Side-chain changes in a minibinder against a bacterial DUF4258 protein

Target, a bacterial DUF4258 domain-containing protein (possibly one domain of it): MKVVYGAHALDTLAERAIERAWVERTLLSPESVEPDPIHPDRMRAFRALPERDGRVLRVVYVPIPGGARVVTMFLDRGRRRKA

Starting minibinder, 94 residues: MKRFRAEFEVPSLEIAKLVIKVLKQDLSRADLIAYEHGSRKISENKVRAYVLIEADEKDDSEDVMEFIRNLMDDKQGGAESKLGLVLKSVEQIN

Structure prediction before any mutation:
Amino acid sequence: MKVVYGAHALDTLAERAIERAWVERTLLSPESVEPDPIHPDRMRAFRALPERDGRVLRVVYVPIPGGARVVTMFLDRGRRRKA
Amino acid sequence: MKRFRAEFEVPSLEIAKLVIKVLKQDLSRADLIAYEHGSRKISENKVRAYVLIEADEKDDSEDVMEFIRNLMDDKQGGAESKLGLVLKSVEQIN
């Protein structure tokens, strides 16, 4: 699977302290995927991160031949989800 | 309860409704409650909109505001976007 990061996505990884491995895990093994309701050429992938106390990572990407171009990512919650 | 206001501009009322709808869905997933919203046309191609958001008293205010900014950044969509969304502010109001 080809994963491409633009300059904005790379800056966002650094700013938000998000590891590439977390993004790639989320793209390869998402817990859910949905179309972006605003940008129809984009997808949203979601996966809880055990490394961040179960907080959900959202990865926004554009499907490309053989992979994904990452647009942005962030922890979808400011706090861990309540059980 | 901690309360926040997000303010933004878009080119039309139709786009404002879409952004508010999606924002409310995103907030709910994060245990945040959009308890009020509004929009109004301020010029030919400019609509001003706001959303009022409640968070648990125990939530860190800076974390909540950063999350709201991240949600809005996600909706702006970069240079390819035809949405025309401009975030004006995210502030705690209490």
């Amino acid at each position: 699977m080809k994963v491409v990061y633009g300059a904005h996505a790379l800056d966002t990884l650094a700013e938000r302290a998000i590891e590439r491995a977390w993004v790639e895990r989320t793209l390869l093994s998402p817990e859910s995927v949905e179309p972006d309701p605003i940008h129809p050429d984009r997808m949203r992938a979601f996966r809880a991160l055990p490394e961040r106390d179960g907080r959900v990572l959202r990865v926004v990407y554009v499907p490309i031949p053989g992979g994904a171009r990452v647009v942005t990512m962030f922890l979808d919650r400011g706090r861990r989800r309540k059980a | 309860m901690k309360r926040f206001r997000a303010e933004f501009e878009v080119p039309s009322l139709e786009i404002a409704k879409l952004v508010i709808k999606v924002l409310k869905q995103d907030l709910s997933r994060a245990d945040l409650i959009a308890y009020e919203h509004g929009s109004r046309k301020i010029s030919e191609n400019k609509v001003r909109a706001y959303v009022l958001i409640e968070a648990d008293e125990k939530d860190d205010s800076e974390d909540v505001m950063e999350f709201i900014r991240n949600l809005m950044d996600d909706k702006q969509g970069g240079a390819e976007s035809k949405l025309g969304l401009v975030l004006k502010s995210v502030e705690q109001i209490n």

The target site was rich in arginine, with Arg16 on a helix, Arg44, Arg58 and Arg69 on strands, and Arg42, Arg77 and Arg79 in loops. Its Phe74, Pro37 and Ile38 offered nonpolar surface. The binder met this site with two helices and nearby loops. All structures and outcomes here were computed, and none was tested experimentally. Each variant was built on and compared with the best design so far, called the reference.

1. In the Asp26→Gln, Ala30→Asp variant, the predicted interaction was greatly weakened. On the binder's first helix, Asp26 had formed salt bridges with target Arg44 and Arg58, and Ala30 had rested against target Arg77. The variant could not be placed reliably, and the effects of the two changes could not be separated.

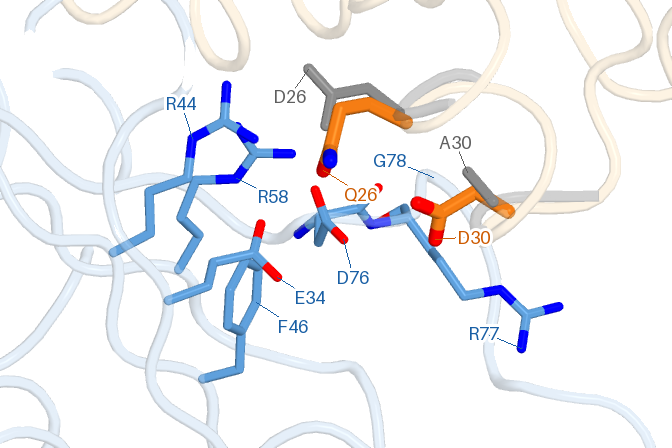
Asp26→Gln and Ala30→Asp overlaid on the reference pose near target Arg44, Arg58 and Arg77, with old side chains gray, new ones orange and target residues blue. These views use one predicted model apiece and draw its polar contacts as dashes; the text counts only contacts that most of the models share.

2. Asp74→Asn was predicted to make binding neither stronger nor weaker. On the second helix, the amide kept its contact with target Phe74 but gave up salt bridges to target Arg44 and Arg58. Relief of repulsion from target Asp36, and a new pairing of binder Asp63 with target Arg77, may have compensated.

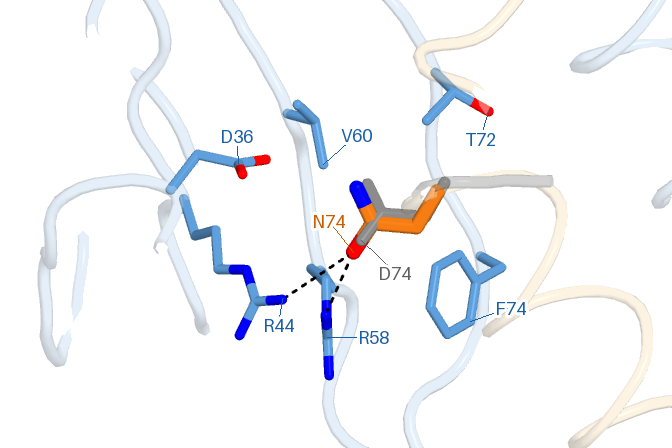
Asp74→Asn with target Asp36, Arg44, Arg58 and Phe74.

3. After Arg29→His, modelled binding stayed about level. This first-helix arginine had paired with target Glu34 while lying close to target Arg58, so attraction and repulsion perhaps cancelled. Histidine only grazed target Gly78 and Arg79.

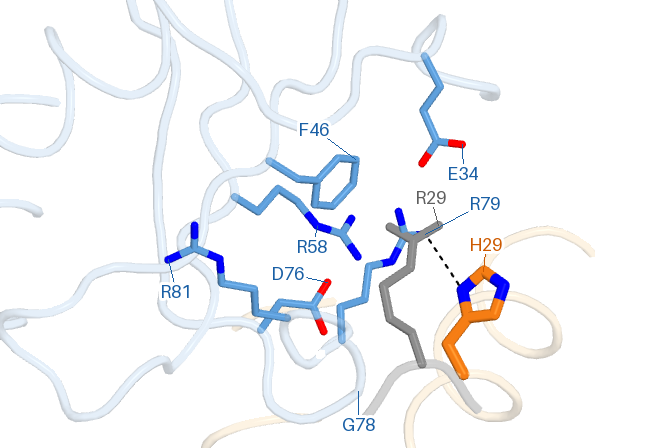
Arg29→His with target Glu34, Arg58, Gly78 and Arg79.

4. Prediction placed Asp26→Asn far below the reference. No dependable pose emerged. Asparagine is about the size of aspartate but neutral, which suggested that target Arg44 and Arg58 needed a negative partner here.

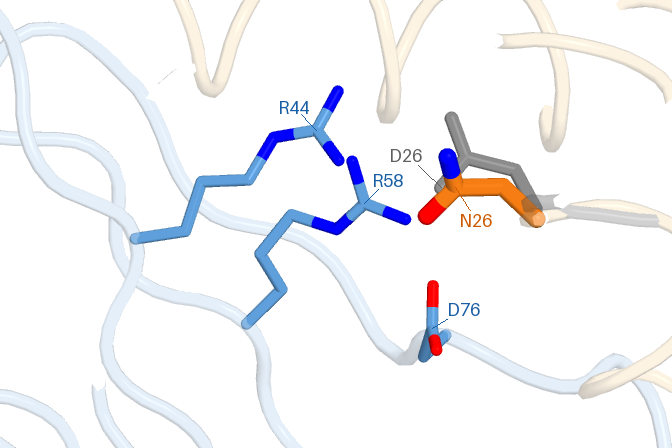
Asp26→Asn overlaid on the reference pose beside target Arg44 and Arg58.

5. In the Asp26→Glu variant, the predicted interaction was strengthened. Glutamate retained the salt bridges to target Arg44 and Arg58, and its extra methylene may have allowed better geometry. Elsewhere, binder Asp73 gained a hydrogen bond to target Thr72, while binder Arg29 parted from target Glu34. This variant became the reference.

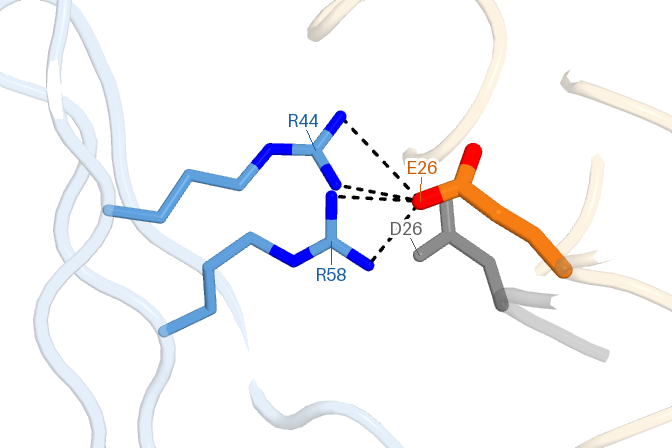
Asp26→Glu with target Arg44 and Arg58.

6. The predicted effect of Phe67→Arg was much weaker binding. The second-helix ring had lain against target Phe74, Asp76 and Arg77, whereas the variant had no trustworthy placement. A positive charge near target Arg77 was a plausible cause.

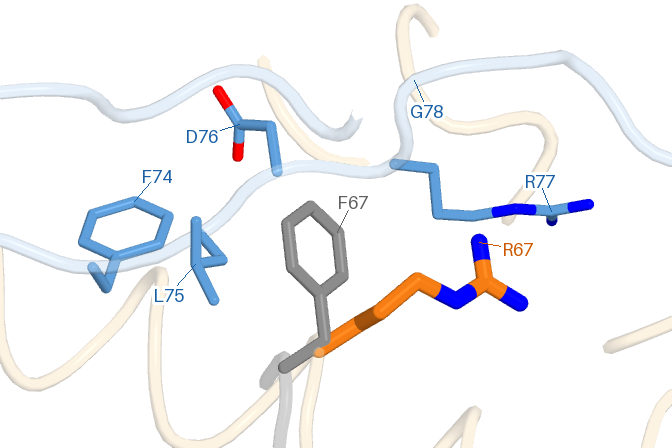
Phe67→Arg with target Phe74, Asp76 and Arg77.

7. With Arg29→Glu and Phe67→Ala together, modelled binding moved neither up nor down. Glu29 still touched target Gly78 and removed a like charge from beside target Arg79. Ala67 reached only target Arg77. Binder Asn70 lost its hydrogen bond to target Arg16, and binder Asp74 its bridge to target Arg44. The ring was thus dispensable in this pairing, although the charge reversal may have masked a cost.

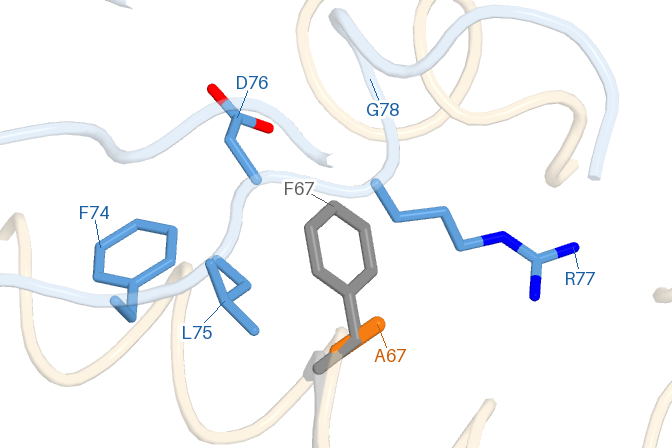
Phe67→Ala with target Phe74, Asp76 and Arg77.

8. Phe67→Lys was predicted to fall far below the reference. As with arginine, the ring's packing gave way to an uncertain pose. Since alanine had been tolerated alongside Glu29, a long cationic side chain near target Arg77 seemed more harmful than loss of the ring alone.

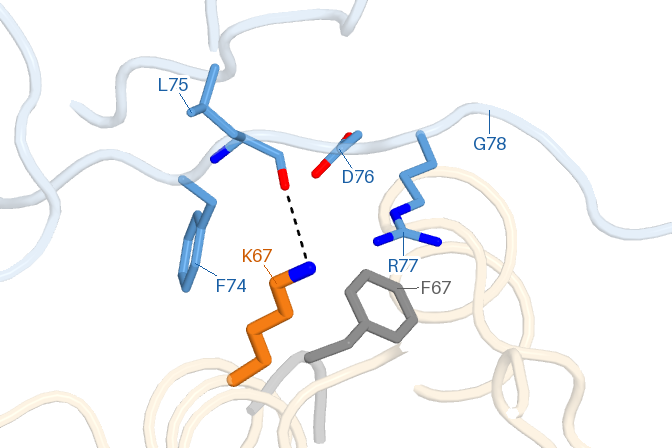
Phe67→Lys with target Phe74, Asp76 and Arg77.

9. In the Glu26→Phe, Arg29→Gln variant, the predicted interaction was greatly weakened. Glu26 had bridged target Arg44 and Arg58, and Arg29 had lain along target Gly78 and Arg79. No reliable complex was obtained. Neither change was isolated, but the result agreed with the earlier losses of charge at position 26.

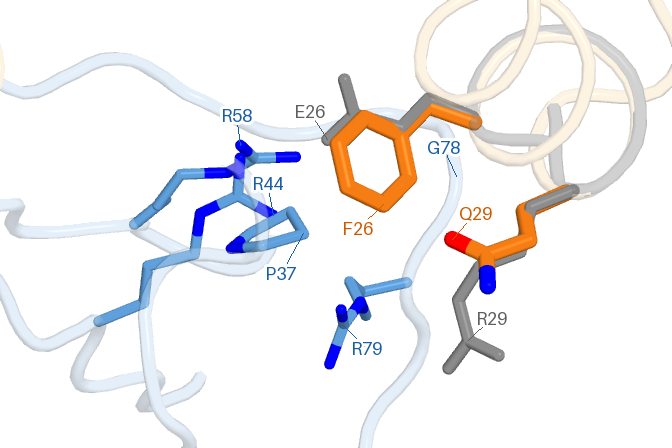
Glu26→Phe and Arg29→Gln overlaid on the reference pose near target Arg44, Arg58, Gly78 and Arg79.

10. The expected effect of Phe67→Asn with Lys75→Met was weaker binding. Asn67 kept contact with target Arg77 but not Phe74 or Asp76. On the same helix, Met75 stayed against target Ile38 and removed a positive charge near target Arg44, but the backbone hydrogen bond to target His39 disappeared. Either change could have been responsible.

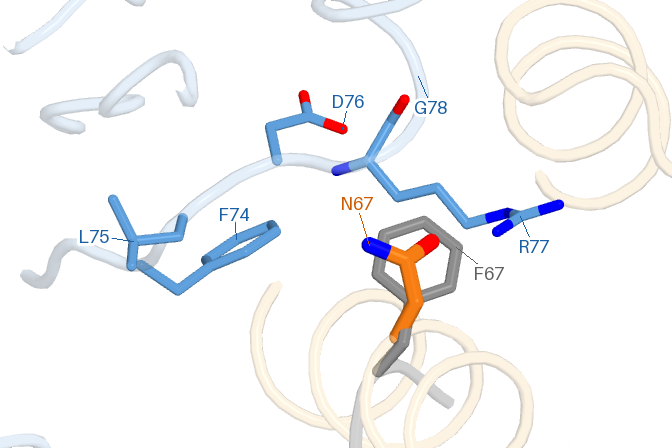
Phe67→Asn with target Phe74, Asp76 and Arg77.

11. After Val19→Lys, modelled binding dropped sharply. This first-helix valine had only brushed target Ile38, and the variant found no convincing pose. So light a contact did not explain the loss, though lysine may have disturbed the binder's own packing or been repelled by the basic site.

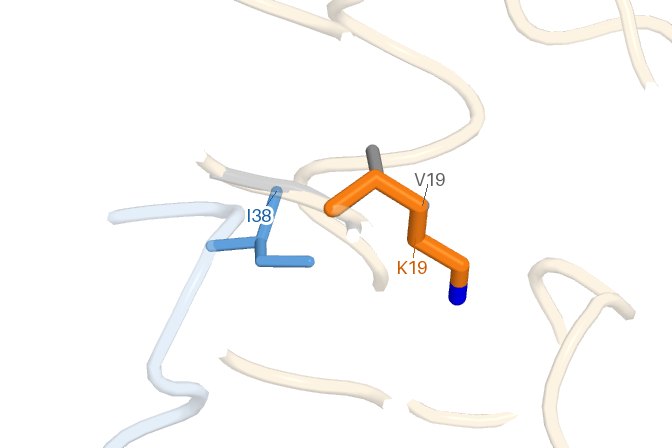
Val19→Lys overlaid on the reference pose beside target Ile38.

12. Prediction placed Leu18→Phe below the reference. Both side chains met target Ile38, but the larger ring may have shifted the first helix. Binder Asp73 lost its hydrogen bond to target Thr72, and binder Asp74 its bridge to target Arg44. Binder Arg29 regained target Glu34 but also approached the like-charged Arg44.

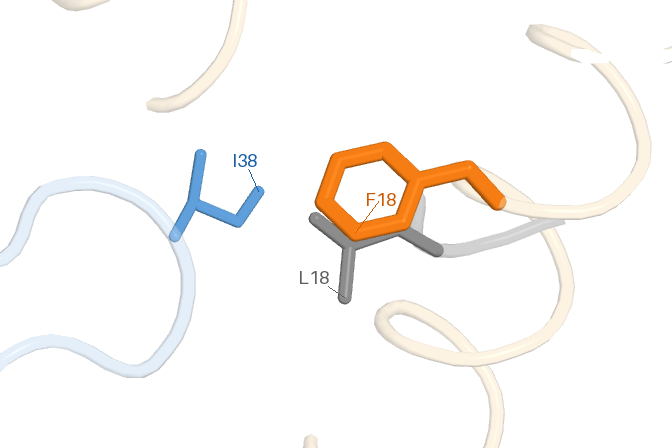
Leu18→Phe with target Ile38.

13. In the Lys82→Glu, Leu83→Phe variant, the predicted interaction was preserved. Both positions lay in the loop after the second helix. Lys82 had skimmed target His39, whereas Glu82 made no lasting contact. Phe83 lay against target Ile38 and His39, as leucine had.

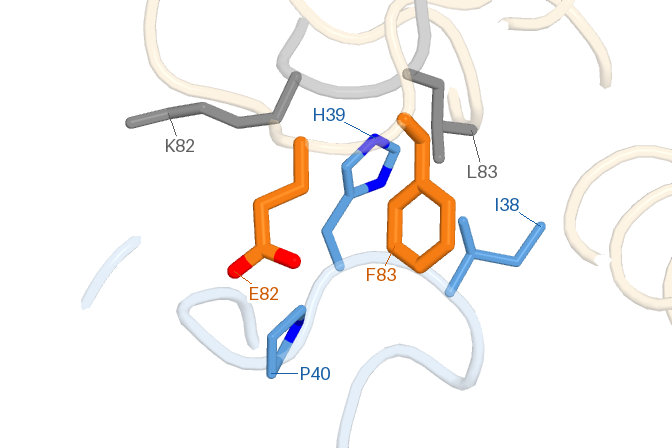
Lys82→Glu and Leu83→Phe with target Ile38, His39 and Pro40.

14. The computed effect of Leu83→Phe alone was weaker binding. The ring touched target Ile38 but no longer His39. Glu82 therefore appeared to have offset this cost in the previous variant, perhaps by making the binder more negative toward a basic surface.

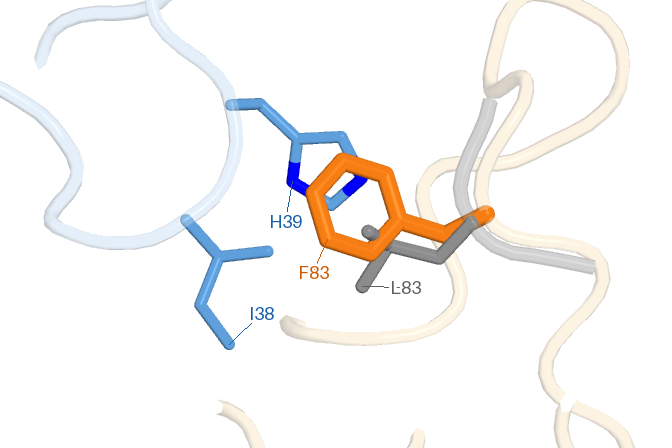
Leu83→Phe with target Ile38 and His39.

15. After Glu80→Asp, modelled binding moved upward. In the same loop, Glu80 had made a salt bridge to target Arg69 and a backbone hydrogen bond to target Arg42. Aspartate formed salt bridges with both, so the shorter side chain apparently positioned the charge better. The change joined Glu26 in the new reference.

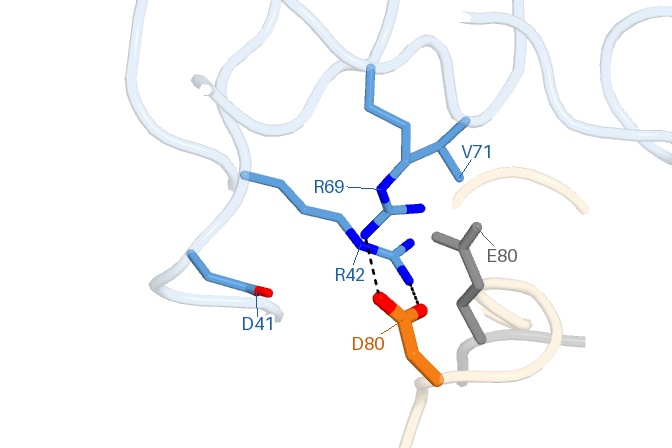
Glu80→Asp with target Asp41, Arg42 and Arg69.

16. Prediction placed Asp74→Ser below the reference. Serine still touched target Phe74 but lost the bridges to target Arg44 and Arg58. Asparagine had lost them too without a penalty, so serine's smaller size may have mattered more than its neutrality.

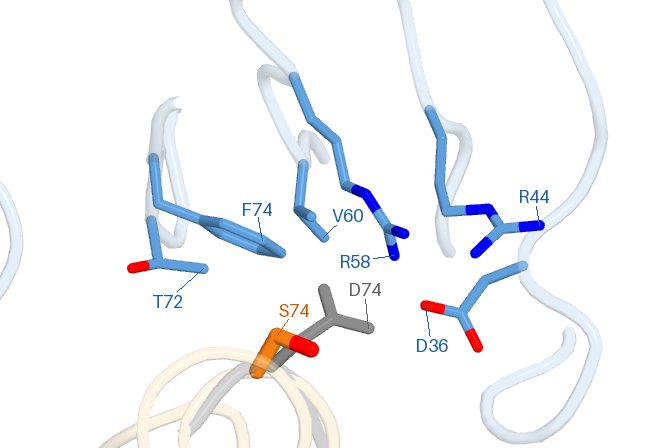
Asp74→Ser with target Asp36, Arg44, Arg58 and Phe74.

17. In the Val22→Asn variant, the predicted interaction was greatly weakened. The first-helix valine had covered target Pro37 and Ile38, while asparagine reached only Ile38. Binder Arg29 also moved from target Gly78 and Arg79 toward Glu34 and Arg44. A polar amide was probably a poor match for the nonpolar patch.

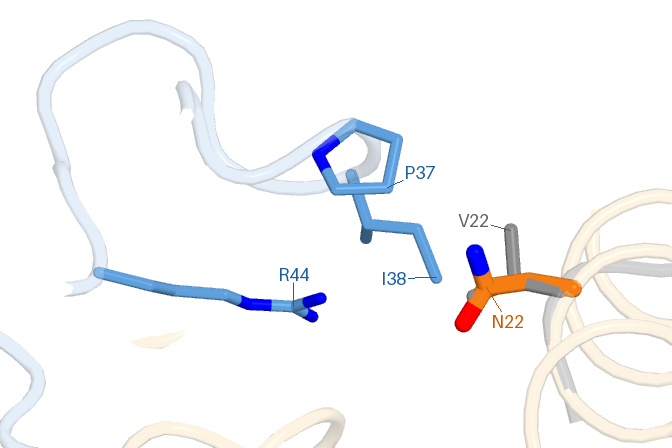
Val22→Asn with target Pro37, Ile38 and Arg44.

18. The predicted effect of Asp74→Asn with Lys75→Ile was much stronger binding. Asn74 exchanged its predecessor's salt bridges and contact with target Phe74 for hydrogen bonds to target Asp36 and Arg58. Ile75 lay against target Ile38, made a backbone hydrogen bond to target His39 and removed the positive charge near target Arg44. Binder Leu83 gained contact with His39, while binder Ser81 lost its hydrogen bond there. The pair plausibly relieved repulsion at both positions. Asn74 alone had made little difference on an earlier reference, but Ile75 was never tried alone, so credit could not be assigned. Both changes were carried forward.

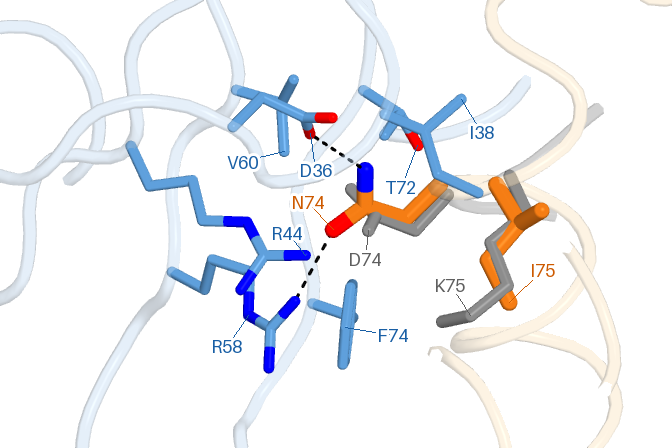
Asp74→Asn and Lys75→Ile with target Asp36, Ile38, Arg44 and Arg58.

19. After Leu18→Ile, modelled binding stayed about level. Isoleucine met target Ile38 as leucine had, consistent with a position suited to an aliphatic side chain of this size. The reference was retained.

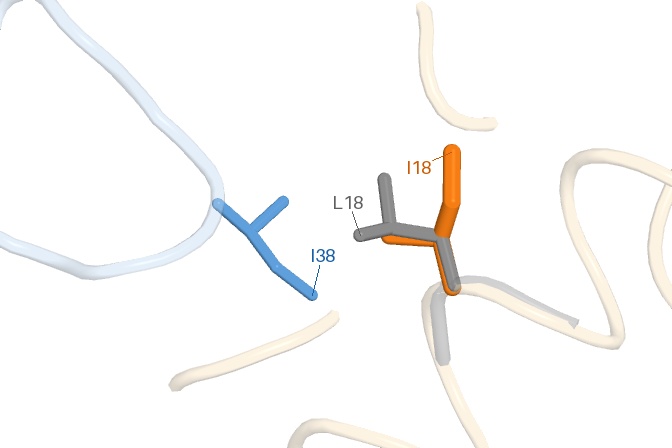
Leu18→Ile with target Ile38.

The best design was variant 18, which carried Asp26→Glu, Asp74→Asn, Lys75→Ile and Glu80→Asp. Its interface was modelled with confidence, and it was predicted to bind far better than the starting design.

Final sequence: MKRFRAEFEVPSLEIAKLVIKVLKQELSRADLIAYEHGSRKISENKVRAYVLIEADEKDDSEDVMEFIRNLMDNIQGGADSKLGLVLKSVEQIN

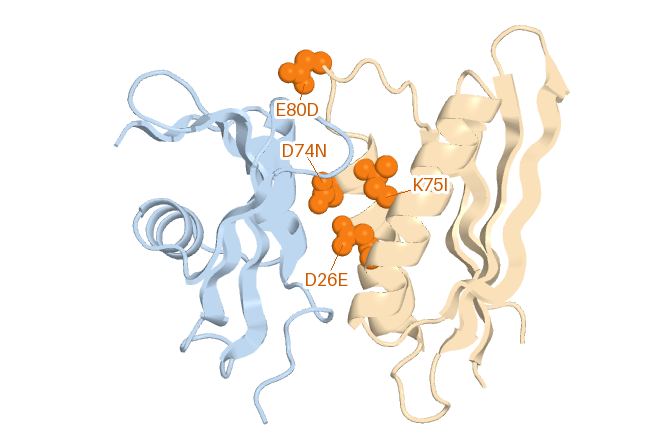
The final complex, with the target pale blue, the binder pale orange and side chains that differ from the start as orange spheres.

The predictions favored a binder with well-placed acids facing the target's arginines: glutamate at position 26 for Arg44 and Arg58, and aspartate at 80 for Arg42 and Arg69. Around target Ile38 they favored aliphatic side chains, namely leucine or isoleucine at 18, valine at 22 and leucine at 83. Isoleucine at 75 was favored together with asparagine at 74, whose neutral amide could bond to both target Asp36 and Arg58. Binder Phe67, Asn70 and Leu71 covered target Phe74, and binder Asp73 paired with target Arg16, though of these only position 67 was varied. Position 29 appeared tolerant. The predictions argued against a neutral residue at 26, lysine or arginine at 67, lysine at 19, asparagine at 22, serine at 74, and phenylalanine introduced on its own at 18 or 83.